An arginine juts from a helix of our target, its positive charge flanked by small alanines, with a histidine one turn further along. The protein is the addiction module toxin RelE from Mycobacteriaceae, and the binder is a nanobody.

Here is the target: MTSQRRIIFEGEALTLYAVETKECVCEVEEWLDGLDDIAFAGFEARFAHLCTIGHLRATGQWRFLDEAVFEIKVHAGPGYRLYMLRDGKDFTATHGRKRPDDSKVKREIKKAVKIFGQHKRGEL

And here is the starting nanobody: QVQLQESGGGLVQPGGSLRLSCAASGDVRSIDFAGWYRQSPGKQRELVATIDTDGIAFHVYSVKGRFTISRENAKNAWYLQMNSLKPEDTGVYYCHAALFDGGDSWGQGTQVTVSS

Predicted structure:
Amino acid sequence: MTSQRRIIFEGEALTLYAVETKECVCEVEEWLDGLDDIAFAGFEARFAHLCTIGHLRATGQWRFLDEAVFEIKVHAGPGYRLYMLRDGKDFTATHGRKRPDDSKVKREIKKAVKIFGQHKRGEL
Amino acid sequence: QVQLQESGGGLVQPGGSLRLSCAASGDVRSIDFAGWYRQSPGKQRELVATIDTDGIAFHVYSVKGRFTISRENAKNAWYLQMNSLKPEDTGVYYCHAALFDGGDSWGQGTQVTVSS
């Protein structure tokens, strides 16, 4: 049983989803909506390109971390990261936050894996 | 550093057409992909269209069939042809470049007003 998920961006190559809770809350979408104008547009740019082409070319825009977890990077303001997992041909986003210190990236990977696992088990 | 300059905005009646131009200068080889965004009062800046170096484009649903993004590599420029304009297309239009280093560059914006 899998929890619901919401379409964040749909393109020719793939779709980016985000997890939803049982109450139909998409915390990723709420987080994105709370960003300042430039940061929000930066994420939209990367979503459009990723979903249309199937990847981002520049490691400054995204990177693979570990355990199927990727981060999308936006450098506006303090810097932001959106964490997601490969999900078949698609991606499913789990959470976003301000840029963490390098020492905390492992925590973000664990959080993404936990949320995605809860999603797959219908436990959000 | 990349600088972007928009032109071509203005006042037009519903059903009319405009063509926006974006000229890039500076380190133009650092541009990975480009686009057009728009912002209405009280809203966040939202995507209109993107185009990569190979000319592969994306248009948001609300403009598909009416707007066409294009690029001219030799001039380091890209364009937004806007046809069948509606009042809801009113806003400030910004050109955008995503850079290989992960940064973004934005123009200052050009006003498009669709009104009777």
């Amino acid at each position: 049983m899998t929890s619901q998920r919401r379409i964040i961006f749909e393109g020719e190559a793939l779709t980016l989803y985000a997890v939803e809770t049982k109450e139909c809350v998409c915390e990723v979408e709420e987080w994105l909506d709370g960003l300042d104008d430039i940061a929000f547009a930066g994420f939209e740019a990367r979503f459009a390109h990723l979903c249309t082409i199937g990847h981002l070319r520049a490691t400054g825009q995204w990177r693979f971390l570990d355990e199927a977890v990727f981060e999308i990077k936006v450098h506006a303001g303090p810097g932001y990261r959106l964490y997601m997992l490969r999900d078949g041909k698609d991606f499913t986003a789990t959470h976003g936050r301000k840029r963490p210190d390098d020492s905390k990236v492992k925590r973000e990977i664990k959080k993404a894996v936990k949320i995605f696992g809860q999603h797959k088990r219908g436990e959000l | 550093q990349v600088q972007l300059q928009e032109s071509g905005g203005g006042l037009v009646q519903p059903g009319g057409s405009l063509r926006l131009s974006c000229a890039a200068s500076g380190d133009v080889r650092s541009i990975d992909f480009a686009g057009w965004y728009r912002q209405s009062p009280g809203k966040q800046r939202e995507l209109v269209a993107t185009i990569d170096t190979d000319g592969i484009a994306f248009h948001v649903y609300s403009v598909k069939g009416r707007f066409t993004i294009s690029r001219e590599n030799a001039k380091n420029a890209w364009y937004l042809q806007m046809n069948s304009l509606k009042p809801e297309d009113t806003g400030v239009y910004y050109c955008h470049a995503a850079l290989f280093d992960g940064g973004d560059s934005w123009g200052q914006g050009t006003q498009v007003t669709v009104s009777s």

Numbering runs sequentially along each chain, not by antibody convention. The complexes we discuss are models, so every structure and binding outcome is computed rather than measured.

That arginine is the target's R46, and it starts out paired with the binder's D104. The binder's F33 rests against target A45 and H49, while its framework covers the stretch around target A41.

Our first candidate changes three CDR3 residues: A to S at position 98, L to Y at 99 and G to W at 102. Against the starting design, predicted affinity falls. S98 gains a hydrogen bond to target Q61, and Y99 keeps its backbone bond there. But W102 loses glycine's backbone bond to target R46, perhaps because the loop cannot accommodate its bulk.

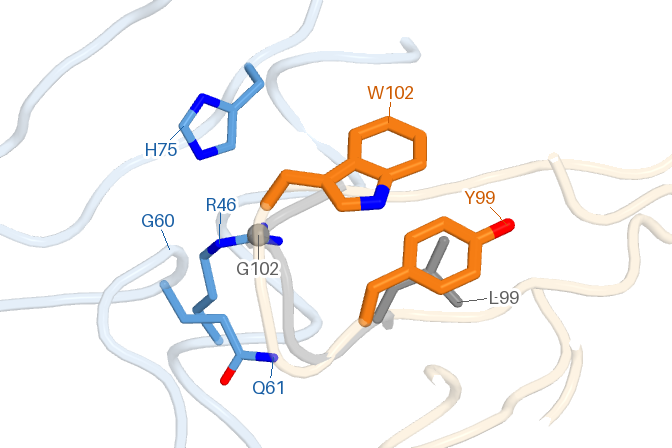
Positions 102 (G to W) and 99 (L to Y) near target R46 and Q61, with old side chains gray, new ones orange and target residues blue. The close-ups each come from a single predicted structure, whose polar contacts are dashed; the text goes by what most predictions agree on, which may be fewer bonds.

Should the binder instead carry F to Y at position 58 and F to E at 100, its affinity is predicted to rise. Y58 keeps the ring against target F9 and T52 and adds A48. Where F100 only grazed the target, E100 lies against A58 and bonds backbone to backbone with G60. Either mutation could be responsible, and both go forward.

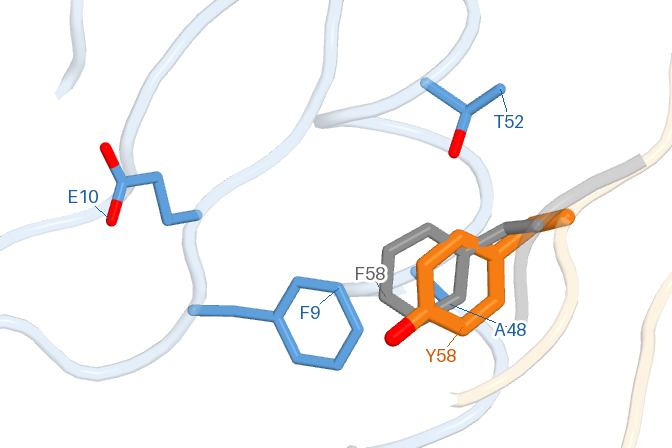
F to Y at position 58, beside target F9, A48 and T52.

Relative to this new best design, D to E at position 54 with Y to S at 58 probably binds far worse. E54 loses the salt bridge to target R57. Serine hydrogen-bonds to target T52 but no longer reaches F9 or A48, suggesting that a small polar group cannot replace the ring.

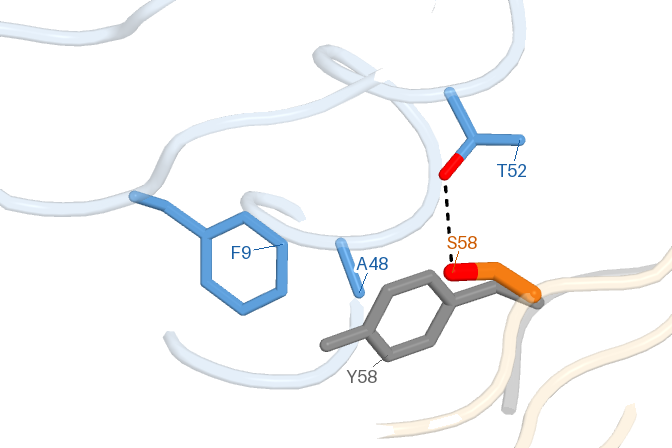
Y to S at position 58, with target F9, A48 and T52.

With F to H at position 33, A to H at 57 and D to L at 104, predicted association is strongly disfavored relative to the best design so far. H33 hydrogen-bonds to target H49 but gives up packing on A45 and R46. Leucine cannot maintain the salt bridge to R46, and binder position 57 remains peripheral. Both losses plausibly hurt.

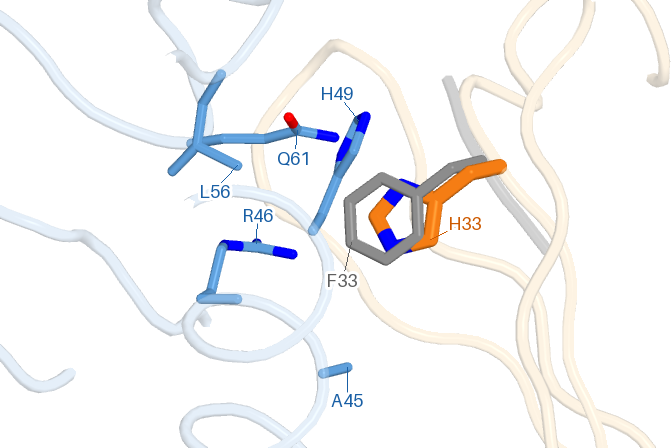
F to H at position 33, near target A45, R46 and H49.

Now compare the best design so far with A to S at position 98 plus L to F at 99. Neither is predicted to bind better, so we keep what we have. S98 adds hydrogen bonds to target R46 and Q61, and F99 preserves the backbone bond to Q61. Contacts lost elsewhere may offset the additions.

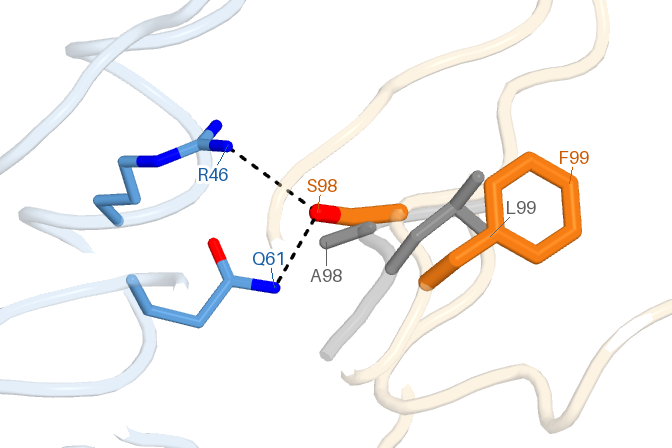
A to S at position 98 and L to F at 99, by target R46 and Q61.

From the same baseline, D to E at position 32, F to Y at 33 and Y to L at 58 sharply lower predicted affinity. E32 picks up target A58, and Y33 hydrogen-bonds to target A45 and R46. L58, however, retains only target T52, so losing the aromatic contact with F9 is a reasonable suspect.

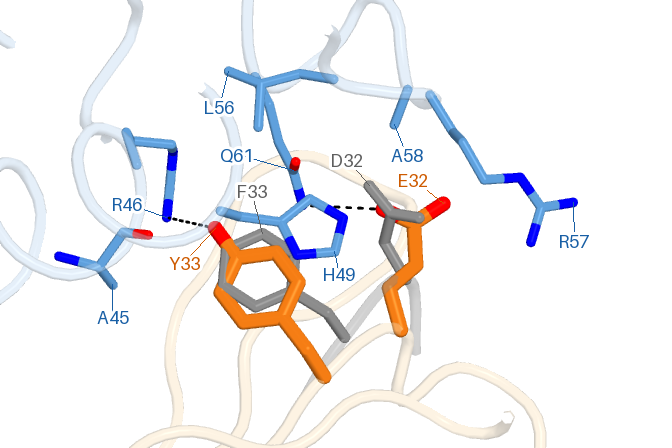
F to Y at position 33 and D to E at 32, near target R46, H49 and A58.

Should the binder carry D to N at position 52, Y to R at 58 and D to L at 104, its affinity is expected to fall steeply. The candidate has no reliable modeled placement, so we cannot read its contacts. It does remove both the ring facing target F9 and the charge paired with R46.

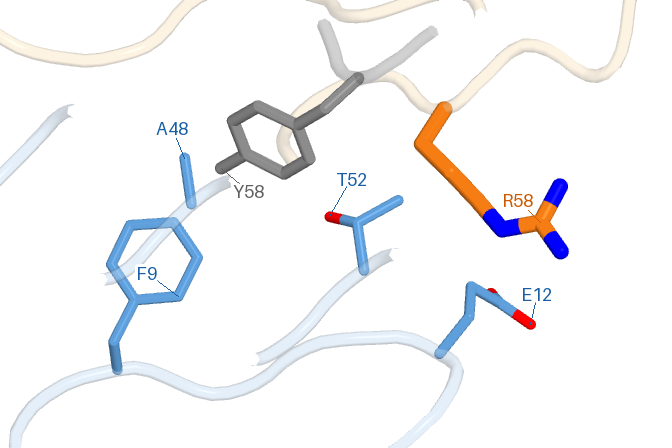
Y to R at position 58, with target F9, E12, A48 and T52.

Relative to the best design so far, F to V at position 33, L to Y at 99 and G to A at 102 probably bind far worse. The short valine holds only target H49. Y99 loses its backbone bond to target Q61, and A102 its bond to R46. Neighboring CDR3 contacts disappear too, as though the loop has shifted.

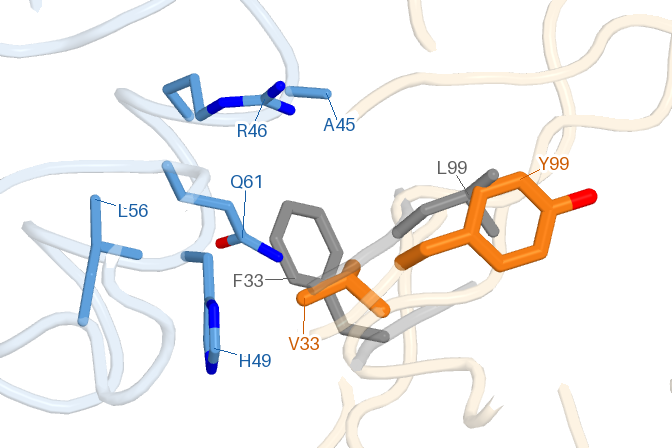
F to V at position 33 and L to Y at 99, near target H49 and Q61.

For D to W at position 52, E to S at 100 and D to Q at 104, modeled association is disfavored. Tryptophan extends from target H49 across I53, L56 and R57. Yet S100 no longer packs against target A58, and neutral Q104 trades the R46 salt bridge for a backbone bond to target I38. The broader coverage apparently cannot compensate.

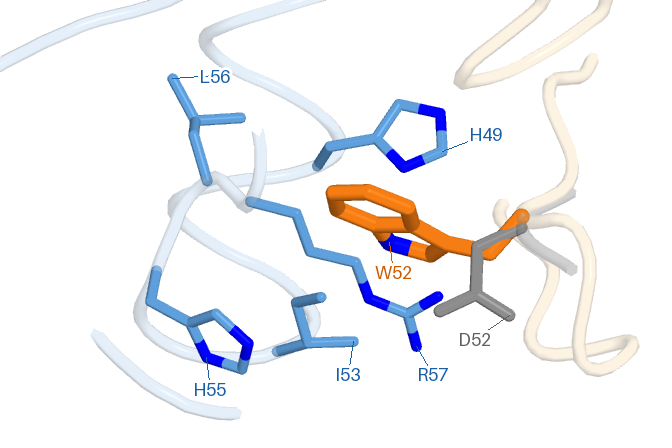
D to W at position 52, among target H49, I53, L56 and R57.

The next candidate has T to L at position 50, D to A at 52 and I to K at 56. Between it and the best design so far, the predicted better binder is the candidate. L50 packs on target A48 and H49, where threonine hardly made contact, and A52 moves from H49 to I53. K56 keeps I53, adds T52 and forms a salt bridge with target E12. Lysine suits this spot, with a greasy stem and a charged tip. All three go forward.

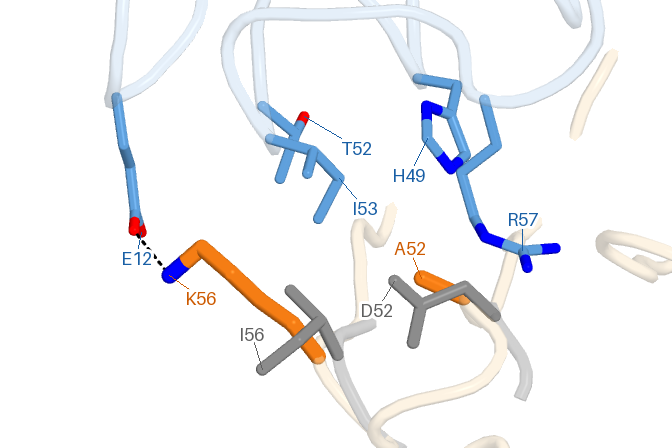
D to A at position 52 and I to K at 56, near target E12, H49 and I53.

Against that new baseline, H to K at position 96 with E to V at 100 greatly lowers predicted affinity. Histidine only brushed target A45, whereas K96 brings a positive charge close to R46, making repulsion a likely cause. Position 100 makes only faint contact in either model.

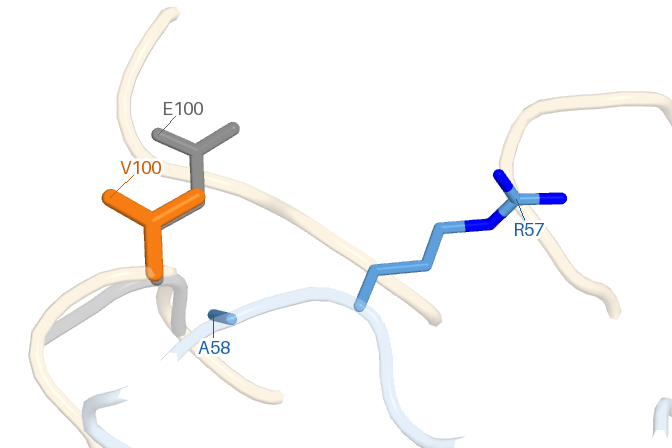
E to V at position 100, beside target R57 and A58.

Should the binder revert, with L to T at position 50 and A to D at 52, its predicted affinity falls. T50 gives up packing on target A48 and H49, and D52 returns from I53 to H49. Because K56 stays, we can infer that the nonpolar pair contributes in its own right.

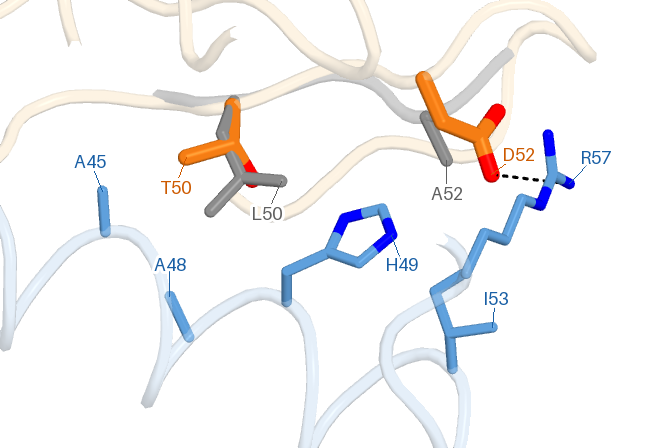
L to T at position 50 and A to D at 52, near target A48, H49 and I53.

Relative to the best design so far, F to L at position 33, A to S at 52 and K to L at 56 probably bind much worse. L33 loses target R46, S52 leaves I53, and L56 keeps I53 but forfeits T52 and the E12 salt bridge. We cannot apportion the damage.

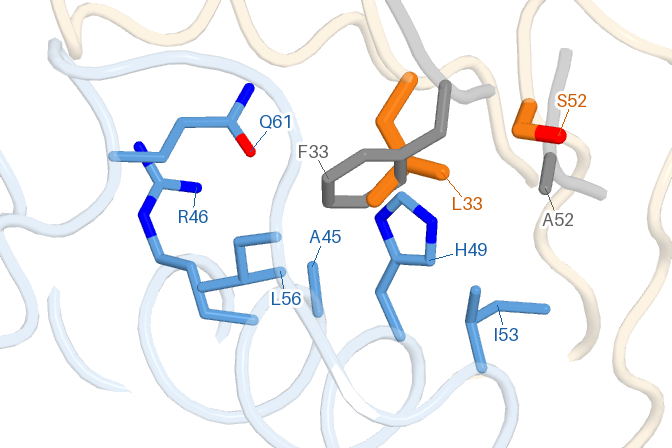
F to L at position 33 and A to S at 52, by target R46, H49 and I53.

With F to Y at position 33 and D to E at 101, predicted association is on par with the best design so far, which stays. Y33 keeps target A45 and H49, reaches L56, and hydrogen-bonds to R46 and Q61. Position 101 barely engages either way. Tyrosine therefore looks tolerable at 33, pointing to its companions in the earlier decline.

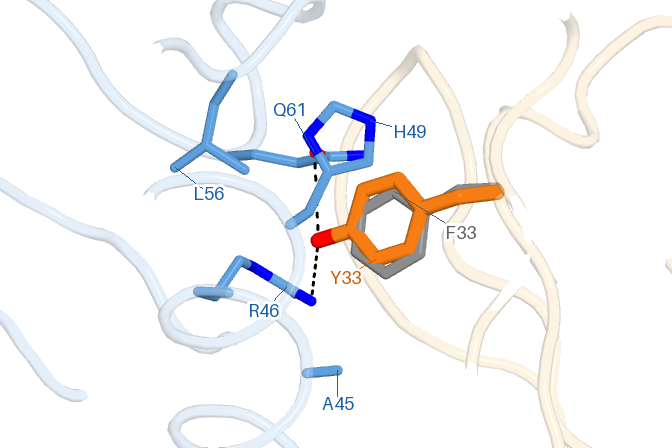
F to Y at position 33, amid target A45, R46, H49, L56 and Q61.

Between the best design so far and Y to L at position 58 plus G to T at 102, the predictions prefer the existing design. L58 holds target A48 but loses F9 and T52. T102 loses glycine's backbone bonds to target R46 and H75, again suggesting little room for a side chain.

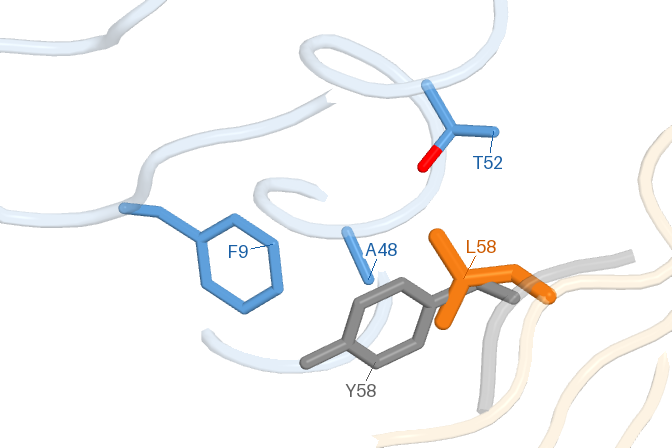
Y to L at position 58, facing target F9, A48 and T52.

From the same baseline, A to M at position 34, D to N at 54 and A to T at 57 raise predicted affinity, and all are kept. N54 packs on target I53, where aspartate had no stable contact. M34 makes no lasting contact, and T57 only skims target T52. Nearby packing shifts, but the contacts only partly explain the gain.

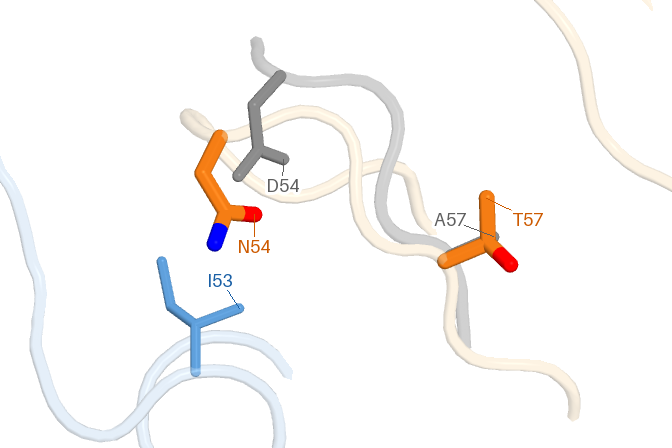
D to N at position 54 and A to T at 57, with target I53.

Should this binder carry A to S at position 98 and G to S at 102, its affinity is expected to fall. Position 98 stays marginal, while S102 loses the backbone bonds to target R46 and H75. Since S98 appeared earlier in a neutral candidate, losing glycine is the likelier cause.

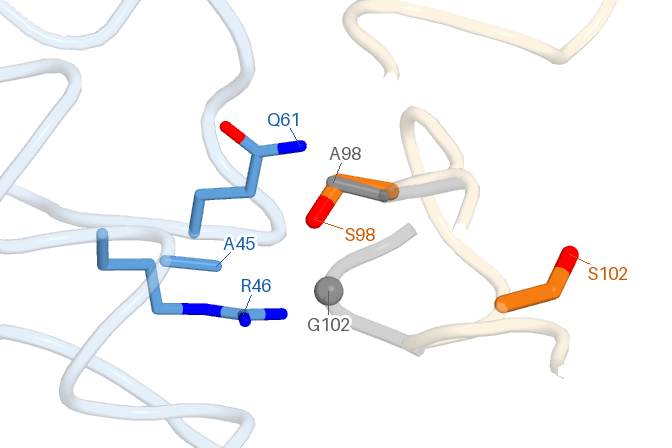
G to S at position 102 and A to S at 98, by target R46 and Q61, with the old binder laid onto the new pose.

The best design overall thus carries M34, L50, A52, N54, K56, T57, Y58 and E100. Its interface is modeled with confidence, and it is predicted to bind far better than the start.

Here is its sequence: QVQLQESGGGLVQPGGSLRLSCAASGDVRSIDFMGWYRQSPGKQRELVALIATNGKTYHVYSVKGRFTISRENAKNAWYLQMNSLKPEDTGVYYCHAALEDGGDSWGQGTQVTVSS

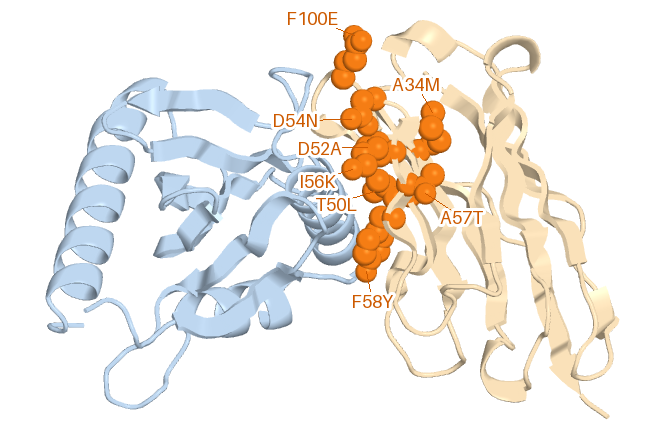
The final complex, with the target pale blue, the binder pale orange and side chains that differ from the start as orange spheres.

So what does this target want? Around its R46, the predictions favor aspartate at binder position 104 for the salt bridge, and glycine at 102, whose backbone bonds to R46 and H75. They favor phenylalanine or tyrosine at 33 over target A45 and H49, and an aromatic ring at 58 against target F9.

In CDR2, they favor nonpolar leucine and alanine at 50 and 52, with lysine at 56 reaching target E12. Asparagine at 54 and glutamate at 100 belong to favored combinations, though neither is tested alone. The binder's framework Y37, R45, L47 and W106, never varied, cover the target from D37 to A45.

The predictions argue against a positive charge near R46, a neutral residue at 104, a side chain at 102, and giving up the six-membered rings at 33 and 58, even in exchange for a new hydrogen bond.